A phenylalanine on one of the target's helices lay under several binder side chains at once, in a largely nonpolar site bordered by an arginine. The target was a carrier domain-containing protein from Pseudomonadota, and the starting design was a helical minibinder of 66 residues. All structures and binding outcomes described here came from computation, and none was measured.

Target sequence: MKLRGFRVELGEIGASLARCDGVREAAVLAREDAPGEQRLVAYYVAEPGAAVEASALRRHMQAQLPEHMVPAAYVRLEHLPLTPNGKLDRRALPAPAADAYARRRYVAPQGDVETMLAELWQDLLGVERVGRHDDFFELGGHSLLAMSLMARMDELGLSADVRVLFTQPTLAGLAAEVEPMEIVL

Starting binder sequence: SYEPNRFRYMLEDLLEFLGPEDKEKFSKELYKVMENKEDMSEEELFDEFAKIWNKVMRALLKIMRQ

That phenylalanine, target F166, was contacted by binder Y2, F7 and M10 on helix 1 and W53 on helix 3. Helix 1 also reached target F137, H142, S143 and L144, while helix 3 ran from target R163 across M147 to A151. Each variant was made from the best design so far, called the baseline, and compared with it.

The first variant was Y9→R + F46→P. Binder Y9 on helix 1 had no stable target contact, while F46 on helix 3 rested against target R163 and T167. The variant scored below the baseline, and the model could not place it with confidence. Proline lacks a backbone amide hydrogen and may have disturbed helix 3, but the two substitutions were not tested separately.

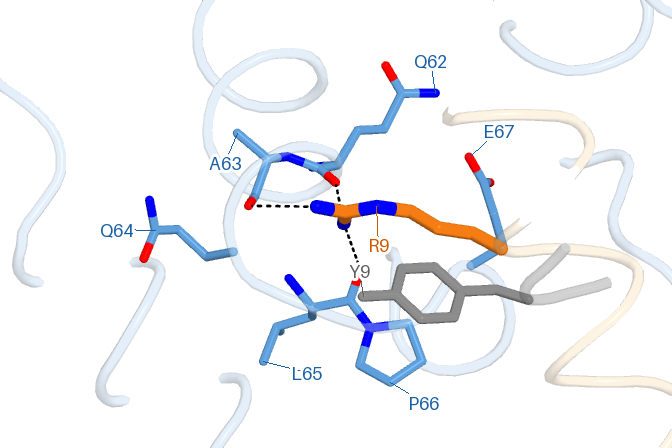
Y9→R beside target Q62 through E67, with the old side chain in gray, the new one in orange and target residues in blue. Each close-up shows one of several predicted models, with close polar atoms joined by dashes; the text counts only contacts that most of the models share.

E16→L replaced a helix 1 glutamate that made no persistent contact with the target. It scored about level with the baseline and was not kept. The leucine reached target F6, but this added nonpolar contact brought no evident gain.

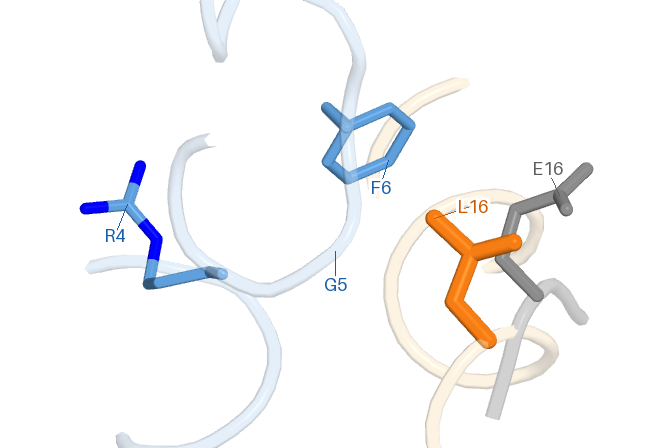
E16→L near target R4, G5 and F6.

R6→K + Y9→N altered two helix 1 residues, of which R6 lay against target F137 and Y9 had no lasting contact. The pair was inferior by the score and yielded no reliable binding pose. Lysine keeps the charge but lacks arginine's flat guanidinium group, which can stack on an aromatic ring. That loss may have mattered, as may asparagine's low helix propensity.

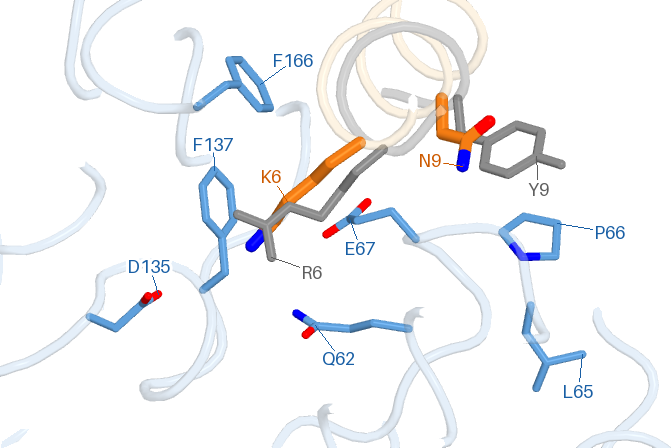
R6→K + Y9→N overlaid on the earlier pose, near target E67, F137 and F166.

F7→M exchanged a helix 1 ring that touched target V162 and F166. This variant was superior by the score and became the baseline. The methionine kept both contacts. Elsewhere, binder R6 formed a salt bridge with target E67, binder F46 reached target F166, and binder A50 met target R163. A slimmer, more flexible nonpolar chain probably allowed its neighbors to settle more closely.

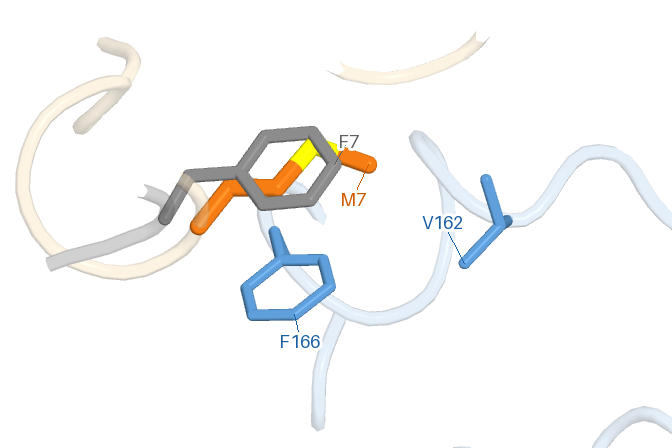
F7→M against target V162 and F166, with the old binder overlaid on the new pose.

M10→E placed an acid on helix 1 where methionine had contacted target F137, H142, S143 and F166. It scored below the baseline. The glutamate formed a salt bridge with target R4 and a hydrogen bond to the backbone of target S143, and it still touched H142 and F166, but no longer F137. Losses elsewhere included the salt bridge from binder R65 to target E155. The new polar bonds probably did not repay the cost of removing water from a carboxylate among aromatic rings.

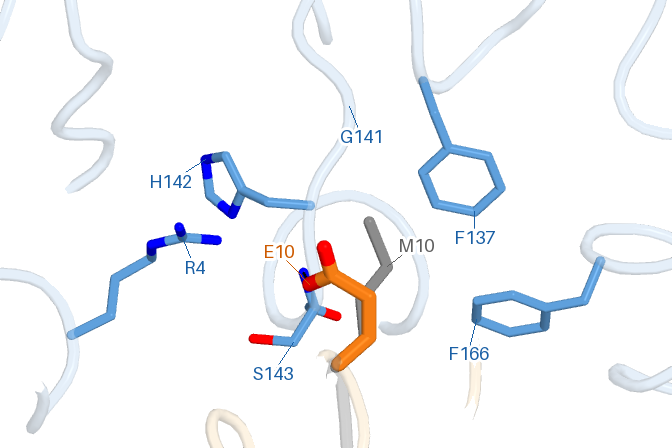
M10→E near target R4, F137, H142, S143 and F166, with the old binder overlaid on the new pose.

In Y9→D + W53→Y, the original Y9 touched target F6 in the current baseline, and W53 on helix 3 spanned target A146, M147, V162 and F166. The result was inferior by the score. The aspartate found no stable partner. The new tyrosine hydrogen-bonded to the backbone of target S143 but retained only V162 of the tryptophan's contacts, and binder R6 and R65 lost their salt bridges. Reduced nonpolar coverage at position 53 was a plausible cause, although Y9→D may have contributed.

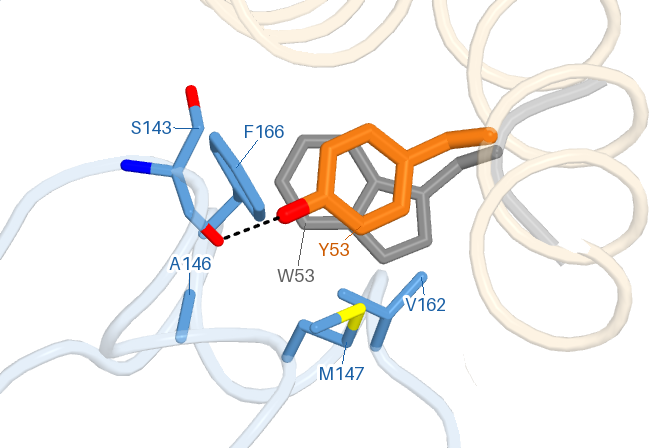
W53→Y among target S143, A146, M147, V162 and F166, with the old binder overlaid on the new pose.

L60→I changed the branching of a helix 3 residue that rested on target M147. The score was essentially unchanged, and the baseline stood. Isoleucine preserved the contact, while binder M64 lost its own contact with that methionine. Either aliphatic shape apparently suited position 60.

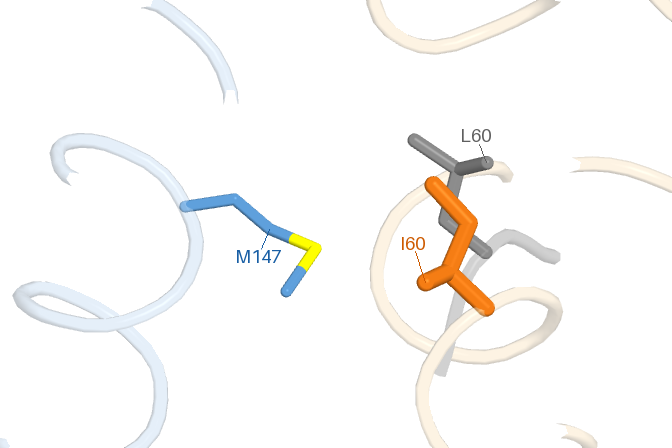
L60→I beside target M147.

L14→K replaced a helix 1 leucine lying against target S143 and L144. The variant scored far below the baseline, and its position on the target was uncertain. Lysine would have brought a charge into a close, largely nonpolar contact, probably with nothing to compensate it.

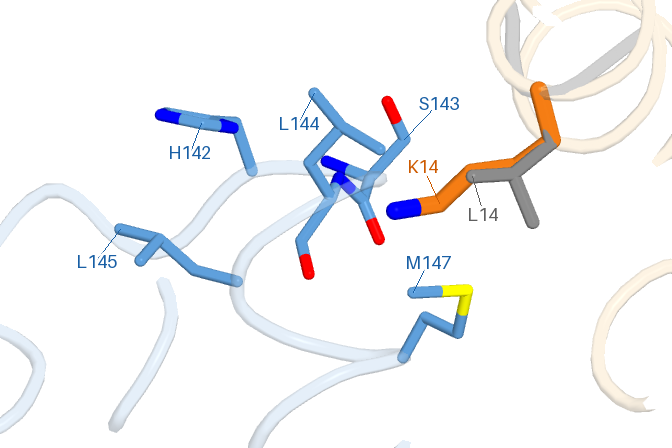
L14→K overlaid on the earlier pose, near target S143, L144 and M147.

L14→F put an aromatic ring in place of the same leucine, beside target S143 and L144. It was far inferior by the score, again without a dependable pose. Together, the two variants suggested that nonpolar character alone was insufficient here and that the space required something close to leucine's size and shape.

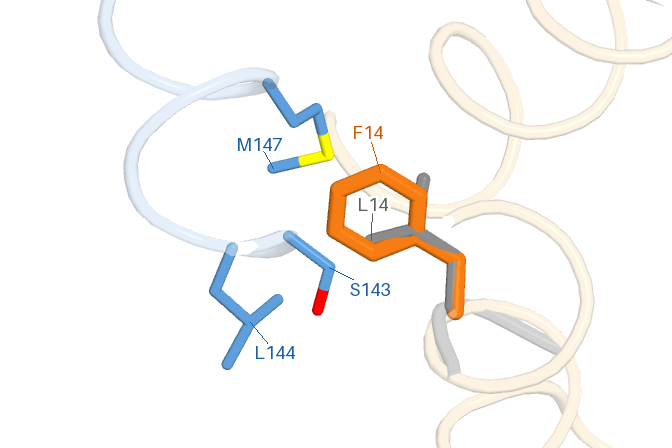
L14→F overlaid on the earlier pose, near target S143, L144 and M147.

F17→M altered another helix 1 residue in contact with target L144. It scored about the same as the baseline and was not carried forward. Methionine maintained that contact, although binder R6, Y9 and L14 lost contacts with target E67, F6 and L144, respectively. The ring itself appeared dispensable when another nonpolar chain took its place.

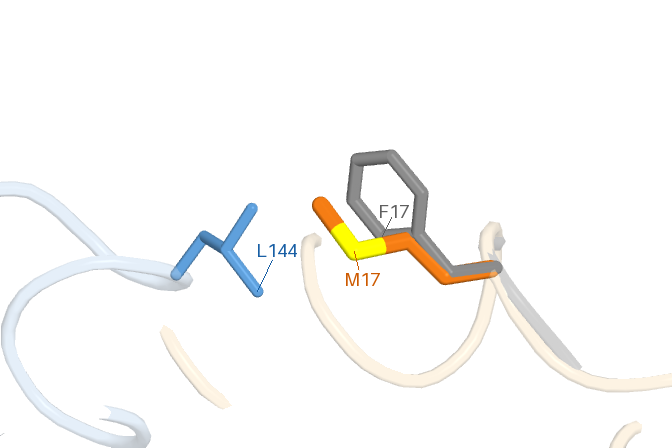
F17→M beside target L144.

F46→M + D47→E changed adjacent helix 3 residues. F46 had touched target R163, F166 and T167, and D47 had formed a salt bridge with target R163. The pair scored above the baseline and replaced it. Both new side chains lay against R163 alone, and the salt bridge was absent. Binder M7 also reached target R163, binder D13 met target F6, and binder Y9 moved from target F6 to P66. Flexible chains may have fitted better along the arginine, and glutamate favors a helix more than aspartate does, but neither substitution could be credited individually.

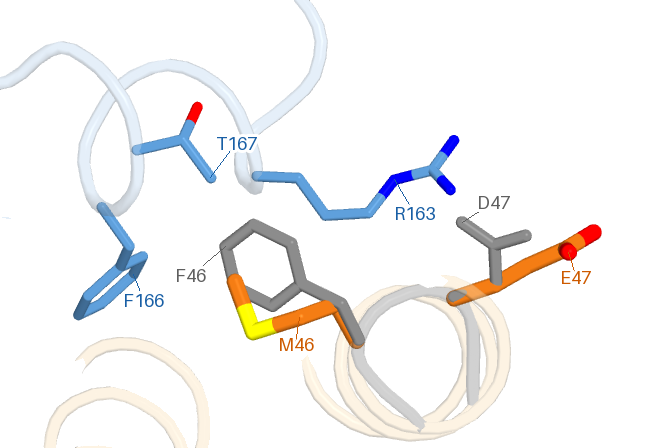
F46→M + D47→E near target R163, F166 and T167, with the old binder overlaid on the new pose.

M57→Q introduced an amide on helix 3 where methionine had contacted target M147. The variant was superior by the score and was adopted as the baseline. Glutamine made the same contact and nothing changed elsewhere, so the contacts did not explain the gain. A polar tip on a chain of similar length might suit a partly exposed position.

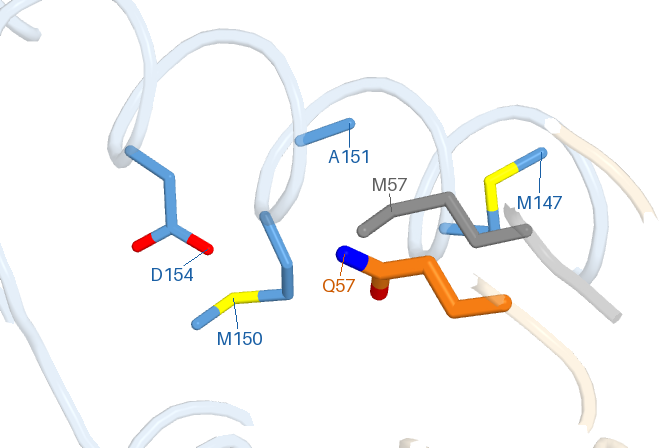
M57→Q near target M147, M150, A151 and D154.

A50→K + L61→V involved two helix 3 residues, with A50 against target R163 and L61 against target A151. This combination scored below the baseline. The lysine touched target V162 and formed a salt bridge with target D161, but its positive charge sat close to target R163. The shorter valine only grazed target M147 and A151. Binder E47 gained a salt bridge with R163, and binder Q57 reached target M150 and A151. Charge repulsion, looser packing at position 61, or both may have outweighed these additions.

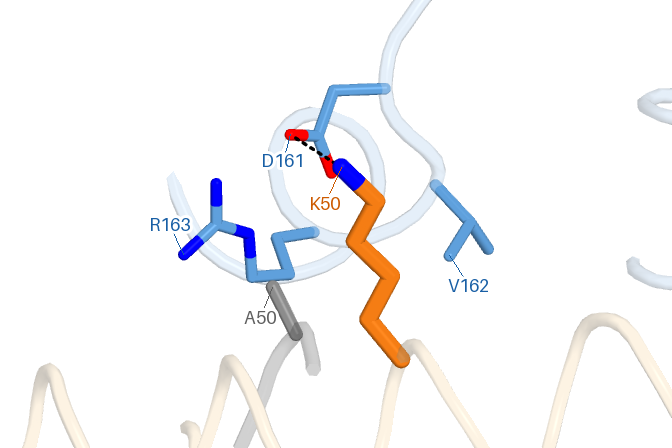
A50→K near target D161, V162 and R163.

W53→V shortened the side chain that covered target A146, M147, V162 and F166. It was far inferior by the score. Valine reached only M147 and V162, and the binder shifted on the target. Binder M10 left target F137 and H142 for M147, and binder E3 lost target T167, although a few other contacts formed. Consistent with the earlier tyrosine variant, the broad indole ring appeared to fill this surface and hold the pose in a way that smaller residues could not.

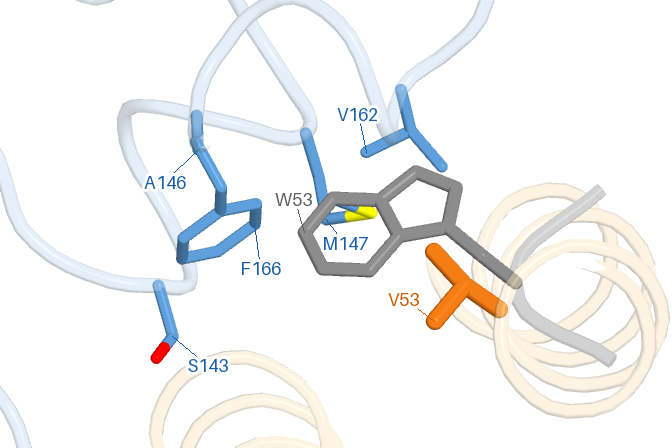
W53→V among target S143, A146, M147, V162 and F166, with the old binder overlaid on the new pose.

Y9→I changed a helix 1 tyrosine that had no consistent target contact in this baseline. The two designs scored about equally, so tyrosine was retained. Isoleucine likewise made no stable contact. The tyrosine ring therefore seemed unnecessary, though this did not establish that the earlier arginine, asparagine and aspartate substitutions were harmless.

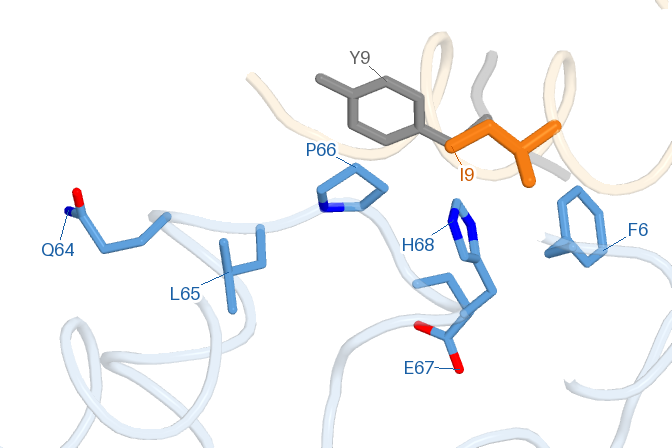
Y9→I near target F6 and Q64 through H68.

M64→Q replaced a methionine near the end of helix 3 that lay against target M147. It scored on a par with the baseline and was not kept. The glutamine made only marginal contact with M147, which suggested that this peripheral interaction contributed little.

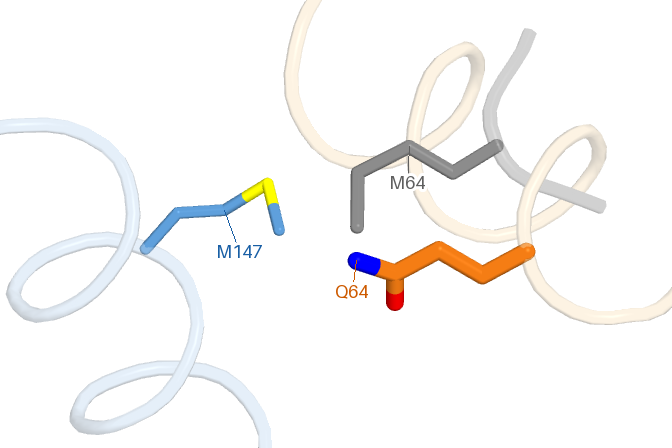
M64→Q beside target M147.

The best design overall carried F7→M + F46→M + D47→E + M57→Q. It scored far above the starting design, and its interface was predicted with confidence.

Final binder sequence: SYEPNRMRYMLEDLLEFLGPEDKEKFSKELYKVMENKEDMSEEELMEEFAKIWNKVQRALLKIMRQ

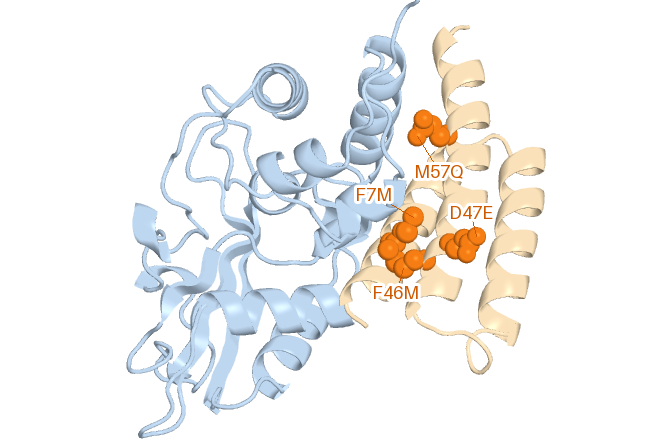
The final complex, with the target in pale blue, the binder in pale orange and side chains that differ from the start as orange spheres.

For this target, the predictions favored a closely fitted nonpolar core formed by binder positions 7, 10, 14 and 53. Tryptophan was preferred at 53, spanning target A146, M147, V162 and F166, and leucine at 14, against target S143, L144 and M147. Methionine was favored over glutamate at 10, beside target F137 and F166, and over phenylalanine at 7, beside target V162 and F166.

Around that core, the predictions favored M46 and E47 as a pair along target R163, and Q57 against target M147. Binder R6, A50 and L61 were best retained, though each was changed only in combination with another residue. Binder positions 9, 16, 17, 60 and 64 each tolerated the single substitution tried there without improving. The predictions argued against charge at 10 or 14, an aromatic ring at 14 and a smaller residue at 53, and less certainly against proline in helix 3 or a positive charge beside target R163. Added salt bridges and hydrogen bonds did not improve predicted binding in variants that also gave up nonpolar packing.